The target is a DUF6616 family protein from an unclassified Methylobacterium, possibly just one domain of it. The site is a mostly helical surface, with acidic side chains at one end and hydrophobic ones toward the other.

Target sequence: MSHYLIELYTAKPAWLALSQDEREHFLSAIDSAMPLLSKAGVEPMTFGRVDPSQRHPASHSFYAVWRCRDEAALEALVSGIAQSGWHDHFDTINACGEGVGLIDHLSQLGDLA

Starting antibody Fv: VH: EVQLQQSGAELVKPGASVKLSCTASGFTHKSFFIHWVKQRPEKGLEWIGRISLSSGDSKYDPKFQDKATITADTSSNTAYLQLSSLTSEDTAVYYCAGEDLKRNFYWGQGTTLTVSS VL: DIQMTQSPASLSASVGETVTITCRASGNIIGNLAWYQQKQGKSPQLLVYNADDLEDGVPSRFSGSGSGTQYSLKINSLQPEDFGSYYCQHLGVYRVTFGGGTKLEIK

This is the structural model for those sequences.
């Protein structure tokens, strides 16, 4: 069963203080890791800016959506992000877990105590 | 055809300082990084630190923070490794290795440093 | 900070034998591991990158494998020119981490 990671994040002052080539070095490390993540069962689905004009907007600036083949792939992704130093540069919150279809999800909501 | 050329062998006395150089050529991108690596036969390869040739920003392994100073001359694409308060433990071959933004590595030929009374 | 533990430290083998060298990472490195060969008096030469991708020009008797924290370099049908030292390497964002090395000696 597929697992998902949803990230919301905003650049921290530490990121904004980096020189351009230090930012490029960090981002190149992320880019070069993508084939390795793919081999581990991690699929980057989409990335974007949060649109603050929508209702109930997140306070964060960006979002990322990842699909993982299984729990091991999700653990590899979450662990890899932490080891990269991402959280030193981006204030991030995560939502992750096993995905279900809409009908099953509506049952989850209906069964809440 | 990226090439890294290192300075020649050094024979120095304990307590002195030395400055080794590494000049990069043949790269076409503005961002290029120089790593310094120490090799003693019993210890293998040890990463000392790295520097950006464009910004001069450096990072060090904590073990070398008080021993090594890495600098760069961006106009000549040359990185330097200065080692202070030399002891016999500093006798080694020192490599520079260049890293481009595709994370390819290019190794210099190495510089032998001998610290001897 | 990732630590790399390489074994064995030294290895003797005959021409024609198959040998395996291993590296263990202190955390999951998702295959971000390279293998280098170093001949006496020469700079390290890349053999394998991304755990199992063979560098162009490297003989097919070399192969890498592994995932997570456990990685191996295998040399099939050992040749006289294969003696020397071998290192695994993990490349973090800026930090390079090497295994302790394996000295391969031909019997």
């Amino acid at each position: 069963m597929s697992h998902y990671l949803i990230e919301l994040y905003t650049a921290k002052p530490a990121w904004l203080a980096l020189s351009q080539d230090e930012r490029e070095h960090f981002l190149s490390a992320i880019d070069s890791a993508m084939p390795l993540l793919s081999k581990a069962g991690v699929e980057p689905m989409t990335f974007g800016r949060v649109d603050p004009s929508q209702r109930h907007p997140a306070s964060h600036s960006f979002y990322a959506v990842w699909r993982c083949r299984d729990e091991a792939a999700l653990e590899a992704l979450v662990s890899g992000i932490a080891q990269s130093g991402w959280h030193d540069h981006f204030d991030t919150i995560n939502a992750c877990g096993e995905g279900v279809g809409l009908i099953d999800h509506l049952s989850q909501l209906g069964d809440l105590a | 055809e990226v090439q890294l050329q290192q300075s020649g062998a050094e024979l120095v006395k304990p307590g002195a300082s030395v400055k080794l150089s590494c000049t990069a050529s043949g790269f076409t991108h503005k961002s290029f990084f120089i790593h310094w690596v120490k090799q003693r036969p019993e210890k293998g390869l040890e990463w000392i630190g790295r520097i950006s040739l464009s910004s001069g920003d450096s990072k060090y392994d904590p073990k070398f923070q008080d021993k090594a100073t890495i600098t760069a001359d961006t106009s000549s694409n040359t990185a330097y490794l200065q080692l202070s308060s030399l002891t016999s433990e500093d006798t080694a071959v020192y490599y520079c290795a260049g890293e481009d933004l595709k994370r390819n590595f290019y190794w210099g030929q190495g510089t032998t440093l001998t610290v001897s009374s | 900070d990732i630590q790399m533990t390489q074994s064995p430290a030294s290895l003797s083998a005959s021409v024609g034998e198959t040998v395996t060298i291993t590296c263990r990472a202190s955390g999951n490195i998702i295959g971000n591991l390279a293998w280098y060969q170093q001949k006496q008096g020469k700079s390290p030469q890349l053999l394998v990158y991304n755990a199992d991708d063979l560098e162009d020009g490297v003989p097919s008797r070399f192969s890498g494998s592994g995932s997570g924290t456990q990685y191996s370099l295998k040399i099939n049908s050992l040749q006289p020119e294969d003696f020397g030292s071998y290192y695994c390497q993990h490349l973090g964002v800026y930090r390079v981490t090497f295994g302790g090395g394996t000295k391969l000696e031909i019997k």

Numbering is sequential along each chain. H: and L: mark the heavy and light chains, and target residues have no prefix. Nothing here is measured in a lab: structures and effects alike come from computational prediction. Each variant is built on, and compared with, the incumbent, the best design so far.

## Variant 1

H:R50K/H:S52Q/L:I30M/L:N50Y changes a salt bridge to Glu22 with contacts to His25 (H:Arg50), a hydrogen bond to Asp21 (H:Ser52), and packing on Leu36 and Leu37 (L:Ile30) and on Leu36 (L:Asn50). Predicted affinity decreases sharply. No reliable binding pose emerges, so the cause cannot be located.

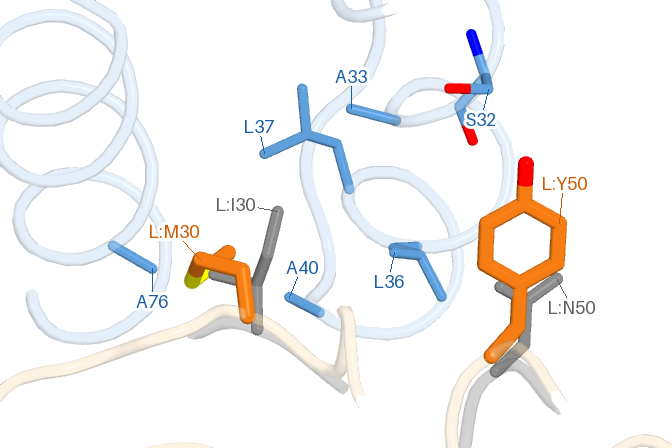
L:I30M/L:N50Y near Leu36 and Leu37, overlaid on the earlier design's pose, with old side chains gray, new ones orange and target residues blue. These views use one predicted model apiece and draw its polar contacts as dashes; the text goes by what most predictions agree on, which may be fewer bonds.

## Variant 2

In H:S52I/H:D57E/H:L101V/H:R103L, the serine bonds to Asp21, the aspartate bonds to Ser19 beside Asp21 and Glu22, the leucine packs on Glu24, and the arginine lies against Ala29 and Ser32. Predicted binding is greatly reduced, and the complex is uncertain. Losing the serine hydroxyl may contribute.

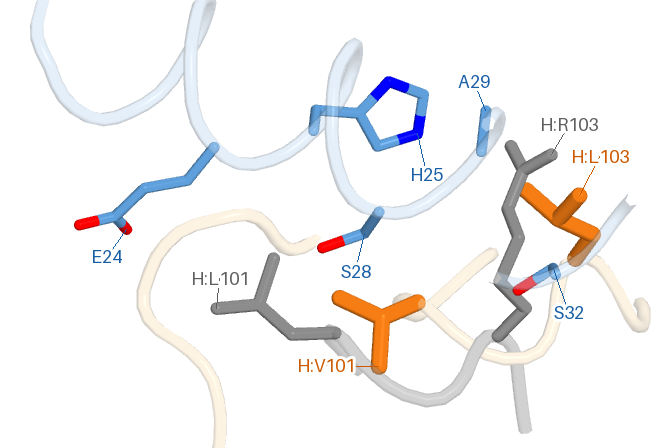
H:R103L/H:L101V with Glu24, Ala29 and Ser32.

## Variant 3

H:H29Y/H:S31Y/L:N32L replaces a histidine with no steady contact, a serine hydrogen-bonded to Glu24, and an asparagine resting on Leu36. Predicted affinity increases, making this the incumbent.

H:Tyr31 spreads across Gln20, Asp21 and Glu24, L:Leu32 packs on Leu36, and H:Tyr29 makes no steady contact. Nearby, H:Ser54 trades its Asp21 hydrogen bond for packing. A ring can cover the carbon portions of polar side chains, and leucine is a natural partner for Leu36, so either could explain the gain.

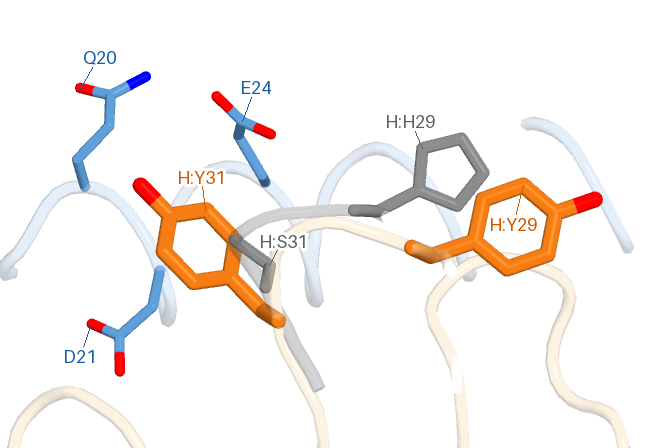
H:S31Y/H:H29Y with Gln20, Asp21 and Glu24.

## Variant 4

H:S54N/H:L101Y/L:D52E alters residues that meet Asp21, Glu24 and Lys39, respectively. The result is a large decrease in predicted affinity. L:Glu52 keeps the salt bridge, but H:Asn54 only grazes Asp21, and H:Tyr101 has a backbone hydrogen bond to Ser28 without the Glu24 packing. H:Phe33 and H:Ser55 also lose contacts with Asp21, suggesting a looser fit at the acidic end.

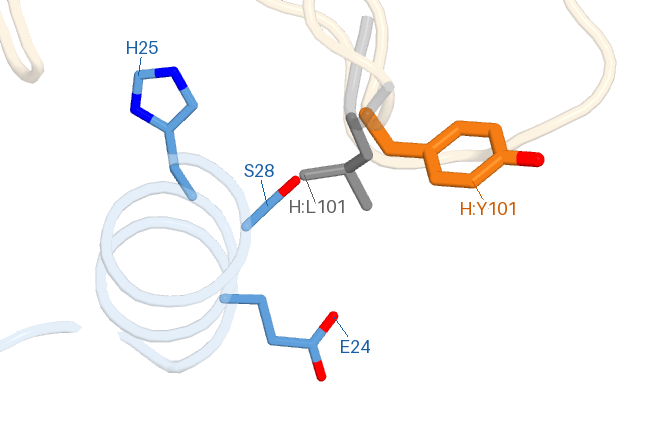
H:L101Y with Glu24, His25 and Ser28.

## Variant 5

H:D57Y/H:S58T replaces an aspartate pressed against the like-charged Glu22 and a serine with no steady contact. Predicted binding is improved, and both substitutions carry forward.

H:Tyr57 packs on Leu18 and Glu22, while H:Thr58 still has no steady partner. Removing charge repulsion while covering a leucine is the likely benefit, although the tyrosine is not tested alone.

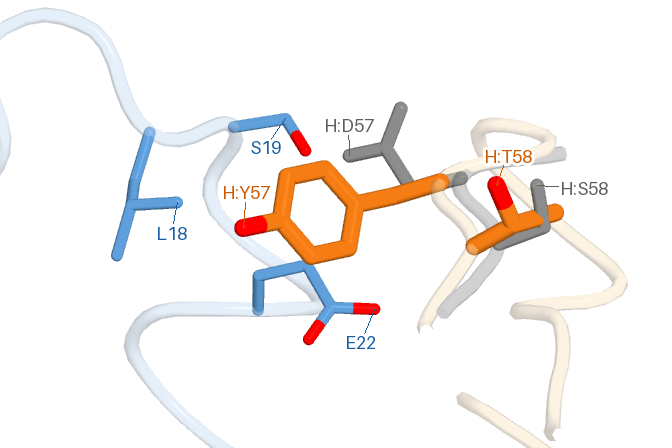
H:D57Y/H:S58T with Leu18, Ser19 and Glu22.

## Variant 6

H:Y57K/L:N50P changes that tyrosine on Leu18 and Glu22, along with the asparagine on Leu36. Predicted affinity decreases steeply. H:Lys57 touches Glu22 without forming a salt bridge and leaves Leu18, so opposite charge seems a poor exchange for the ring. L:Pro50 still meets Leu36, though it may strain its loop.

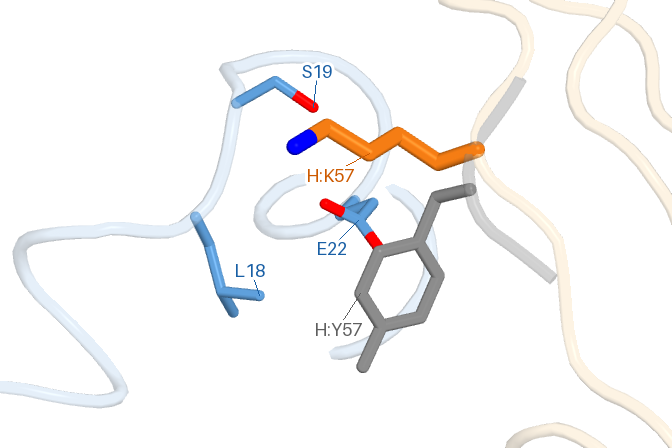
H:Y57K with Leu18 and Glu22.

## Variant 7

H:Y31L/H:F33M/H:S55A/H:Y57W acts on both tyrosines covering the acidic end, the phenylalanine on His25, and a serine hydrogen-bonded to Asp21. Predicted binding is much reduced. H:Trp57 preserves the packing on Leu18 and Glu22, but H:Leu31 loses steady contact, H:Met33 only brushes His25, and H:Ala55 no longer bonds to Asp21. The H:Arg50 salt bridge and H:Ser52 hydrogen bond also go, suggesting these contacts depend on their neighbors.

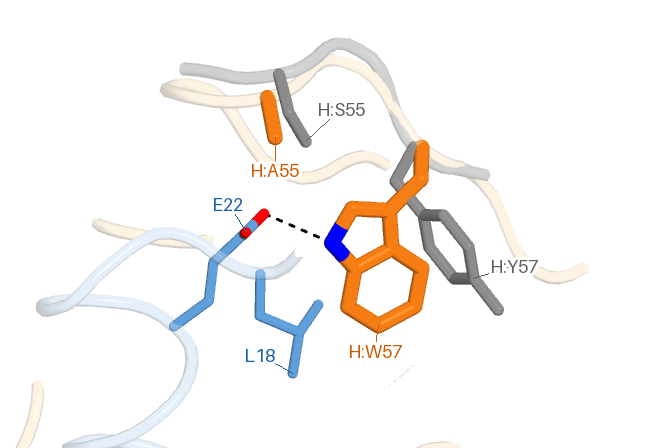
H:Y57W/H:S55A with Leu18 and Glu22, the old binder overlaid on the new pose.

## Variant 8

With H:S55L/H:L101I/L:L32E, the affected contacts are hydrogen bonds to Asp21, the leucine's hold on Glu24 and Ser28, and packing on Leu36. A large decrease in predicted affinity follows, with no dependable pose. Putting grease beside Asp21 and charge beside Leu36 plausibly mismatches both surfaces.

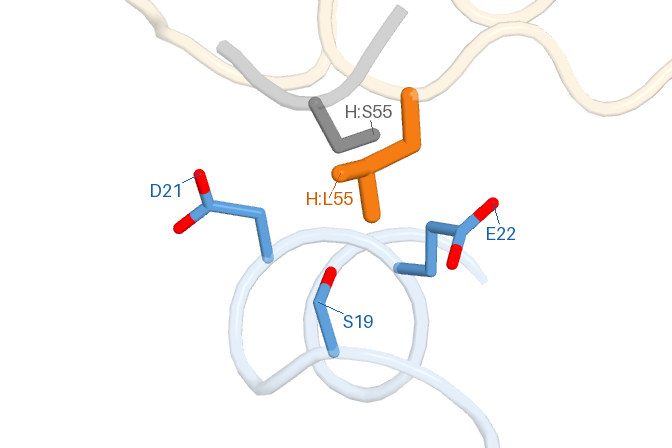
H:S55L with Ser19, Asp21 and Glu22.

## Variant 9

H:Y31W/H:L101V/L:N28P/L:N50T replaces the tyrosine over Gln20, Asp21 and Glu24, the leucine at Glu24 and Ser28, an asparagine skimming Ala76 and Gln83, and another on Leu36. Predicted binding is strongly reduced. The placement is too uncertain for contacts to explain why.

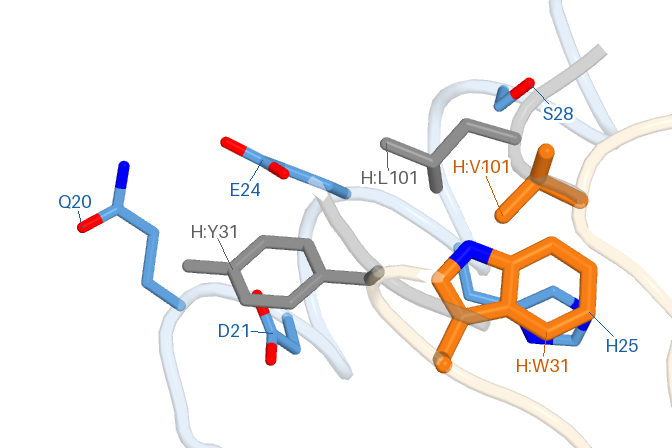
H:Y31W/H:L101V with Gln20, Asp21, Glu24 and Ser28.

## Variant 10

H:Y31Q/H:R50L/L:N50H changes the same tyrosine, the arginine paired with Glu22, and the asparagine on Leu36. Predicted affinity decreases markedly. H:Gln31 packs on Asp21 and bonds to Glu24 but misses Gln20, while L:His50 stays on Leu36. H:Leu50 cannot form the salt bridge, a likely part of the cost.

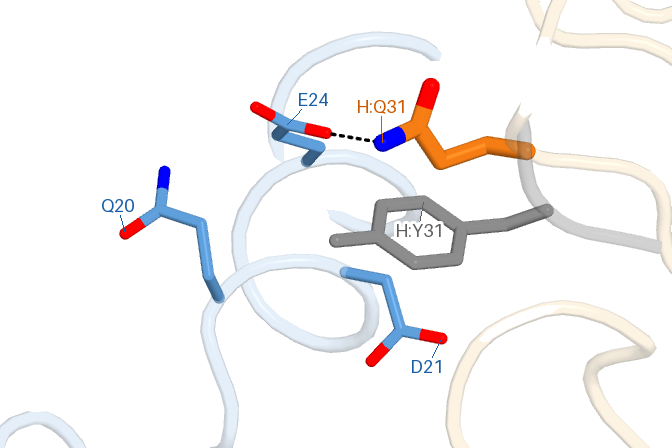
H:Y31Q with Gln20, Asp21 and Glu24.

## Variant 11

Of the residues changed in H:N104D/L:G31F/L:D53E/L:V96L, the glycine lightly touches Leu36 and the rest have no steady contact. Predicted affinity increases, and the variant becomes the incumbent.

L:Phe31 packs on Leu36, Lys39 and Ala40, placing a broad nonpolar ring where there was no side chain. It is the likeliest contributor, though the other substitutions, still without steady contacts, could act indirectly.

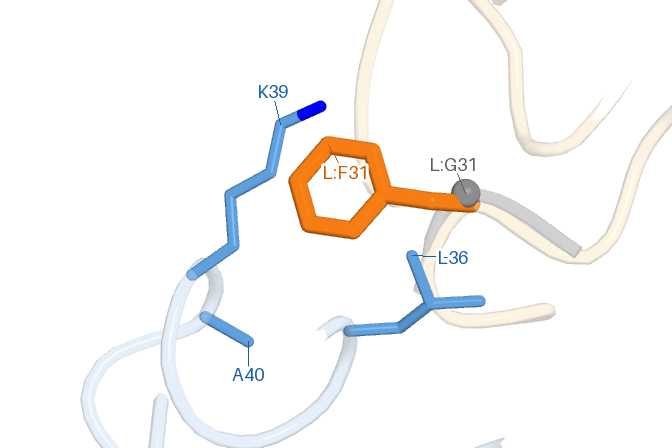
L:G31F with Leu36, Lys39 and Ala40.

## Variant 12

H:F33L/H:S54N alters packing on His25 and Asp21, respectively. Predicted binding is reduced by a wide margin. H:Leu33 still reaches His25, but H:Asn54 loses steady contact and H:Ser55 loses its backbone bond to Asp21. H:Glu99 and L:Tyr94 both release His25, which suggests the original residues help seat the surrounding loops.

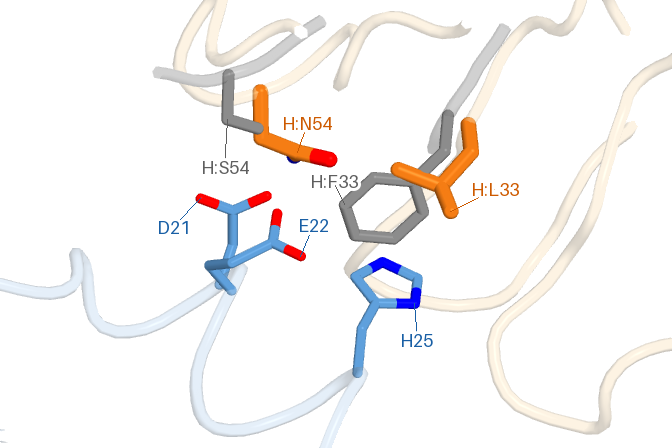
H:F33L/H:S54N with Asp21, Glu22 and His25.

## Variant 13

H:Y57R/H:L101F/H:R103I replaces the tyrosine on Leu18 and Glu22, the leucine at Glu24 and Ser28, and the arginine on Ala29. Predicted affinity decreases greatly, and no convincing complex forms. As with lysine, a positive charge may not make up for the tyrosine's packing.

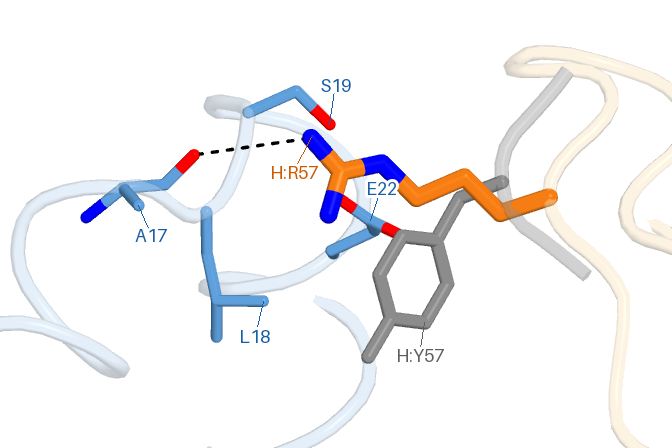
H:Y57R with Leu18, Ser19 and Glu22.

## Variant 14

H:L101F/L:N50L enlarges the leucine at Glu24 and Ser28 and makes the asparagine on Leu36 nonpolar. Predicted binding is far reduced, with no trustworthy pose. Added hydrophobicity is not sufficient here, perhaps because shape matters more at one or both positions.

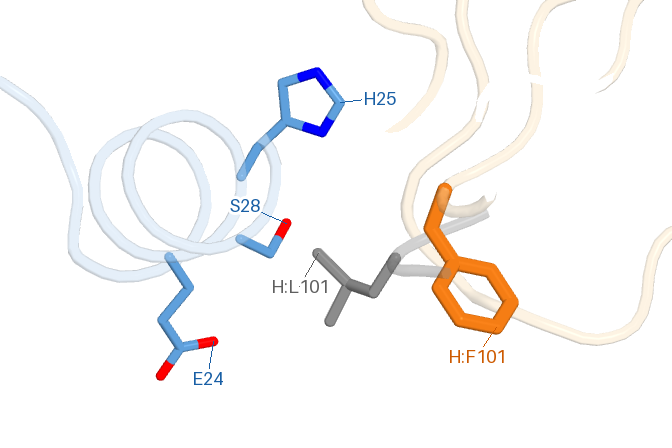
H:L101F with Glu24, His25 and Ser28.

## Variant 15

H:F33L/H:S55T/L:G27S/L:V93I changes contacts with His25 and Asp21, a glancing one with Gln83, and the valine's packing on Phe26, Ala29 and Ser84. Predicted affinity decreases substantially. L:Ser27 gains a hydrogen bond to Gln83, and L:Ile93 keeps the valine's partners. However, H:Leu33 hardly reaches His25, H:Thr55 bonds to Glu22 instead of Asp21, H:Tyr31 shifts, and the H:Arg50 salt bridge breaks. The heavy chain appears to slip out of register.

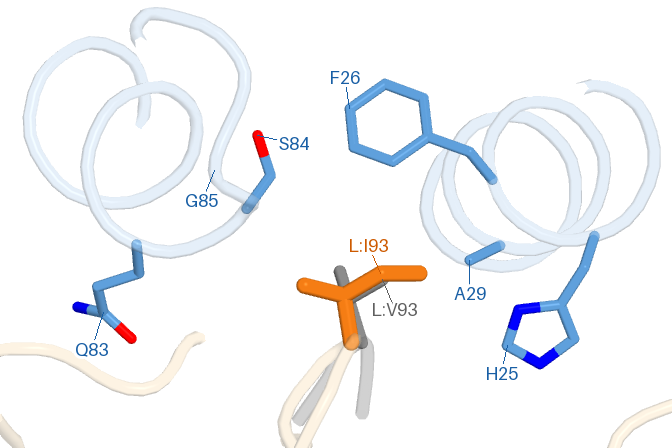
L:V93I with Phe26, Ala29 and Ser84.

## Variant 16

H:Y57R/H:R103W/L:Y94N replaces residues packing on Leu18 and Glu22, on Ala29, and on His25, in that order. Predicted binding is severely reduced. Lost tyrosine packing or crowding by tryptophan could be responsible, but the pose is too uncertain to tell.

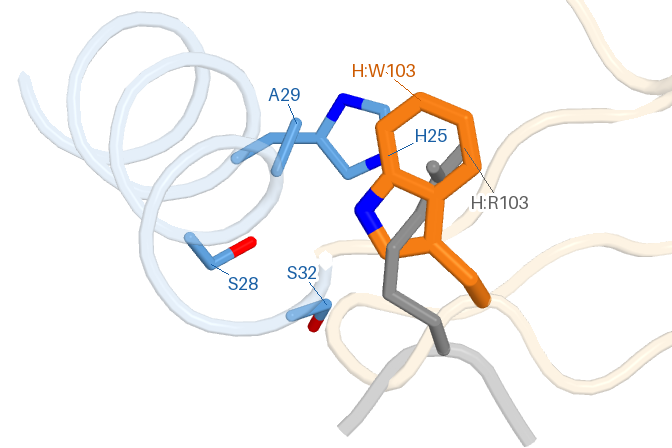
H:R103W with His25, Ser28, Ala29 and Ser32.

## Variant 17

H:Y31S/H:F33Y/H:Y57D/L:F31G returns both tyrosines at the acidic end and the phenylalanine on Leu36, Lys39 and Ala40 to their starting residues, and adds a hydroxyl to the ring on His25. Predicted affinity decreases sharply. H:Ser31 bonds to Asp21, H:Tyr33 to Asp21 and Glu22, and H:Asp57 to Ser19. Yet the aspartate again faces like charges, and L:Gly31 scarcely touches Leu36. The new hydrogen bonds apparently cannot offset the repulsion and lost packing.

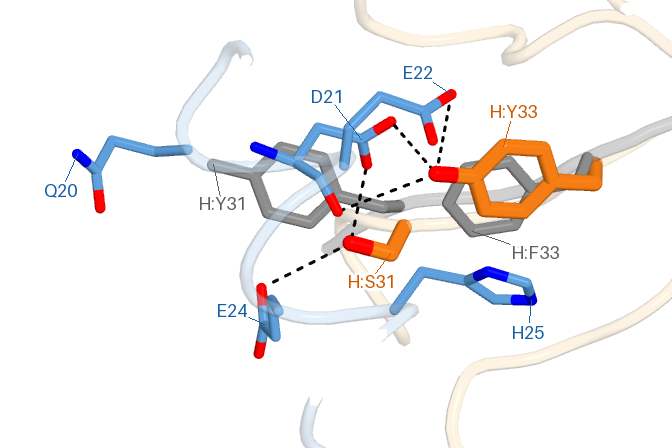
H:F33Y/H:Y31S with Asp21, Glu22, Glu24 and His25.

## Variant 18

H:F33Y/H:R103D/L:V93I/L:Y94F changes both rings on His25, the arginine on Ala29, and the valine on Phe26, Ala29 and Ser84. Predicted binding is greatly reduced, and the complex cannot be placed reliably. Charge reversal near an acidic helix is one suspect, though the subtler substitutions cannot be cleared.

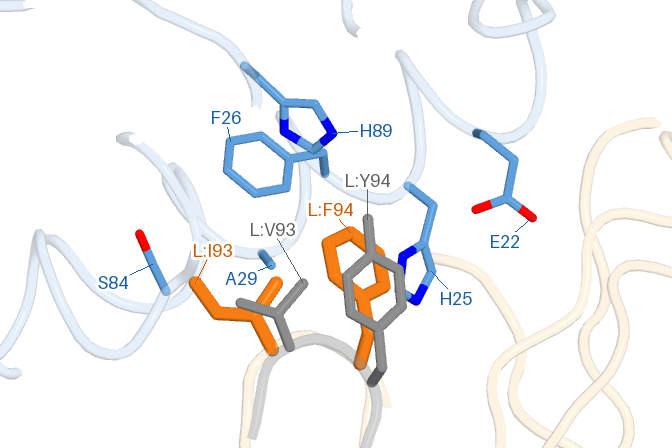
L:V93I/L:Y94F with His25, Phe26, Ala29 and Ser84, overlaid on the earlier design's pose.

## What the predictions favor

Variant 11 is the best overall, carrying H:H29Y/H:S31Y/H:D57Y/H:S58T/H:N104D/L:G31F/L:N32L/L:D53E/L:V96L. Its predicted binding is greatly improved over the start, and its interface is modelled with confidence.

Final design: VH: EVQLQQSGAELVKPGASVKLSCTASGFTYKYFFIHWVKQRPEKGLEWIGRISLSSGYTKYDPKFQDKATITADTSSNTAYLQLSSLTSEDTAVYYCAGEDLKRDFYWGQGTTLTVSS VL: DIQMTQSPASLSASVGETVTITCRASGNIIFLLAWYQQKQGKSPQLLVYNADELEDGVPSRFSGSGSGTQYSLKINSLQPEDFGSYYCQHLGVYRLTFGGGTKLEIK

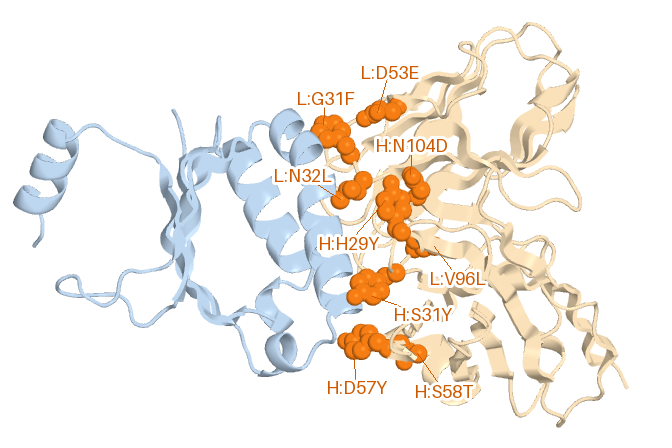
The final complex, with the target pale blue, the binder pale orange and side chains that differ from the start as orange spheres.

At the acidic end, the predictions favor tyrosines at H:31 and H:57, covering Gln20, Asp21, Glu24, Leu18 and Glu22, around a precise polar core. H:Ser52 and H:Ser55 bond to Asp21, with the small H:Ser54 packed alongside. H:Arg50 pairs with Glu22, and H:Lys30 with Glu24.

In the middle, they favor keeping H:Phe33, L:Tyr94 and the hydrogen-bonding H:Glu99 around His25. H:Leu101 sits at Glu24 and Ser28, H:Arg103 on Ala29, and the compact L:Val93 against Phe26, Ala29 and Ser84.

Around Leu36, they favor nonpolar packing from L:Ile30, L:Phe31 and L:Leu32, with L:Asn50 retained and L:Asp52 pairing with Lys39.

The changes to avoid are charge of either sign at H:57, larger residues in place of the serines around Asp21, and trading ring packing for hydrogen bonds. Every variant altering H:Phe33, H:Arg50, H:Leu101, H:Arg103 or L:Asn50 also has much reduced predicted binding. Since substitutions always come in groups, these preferences are inferences about each position, and a single substitution might behave differently.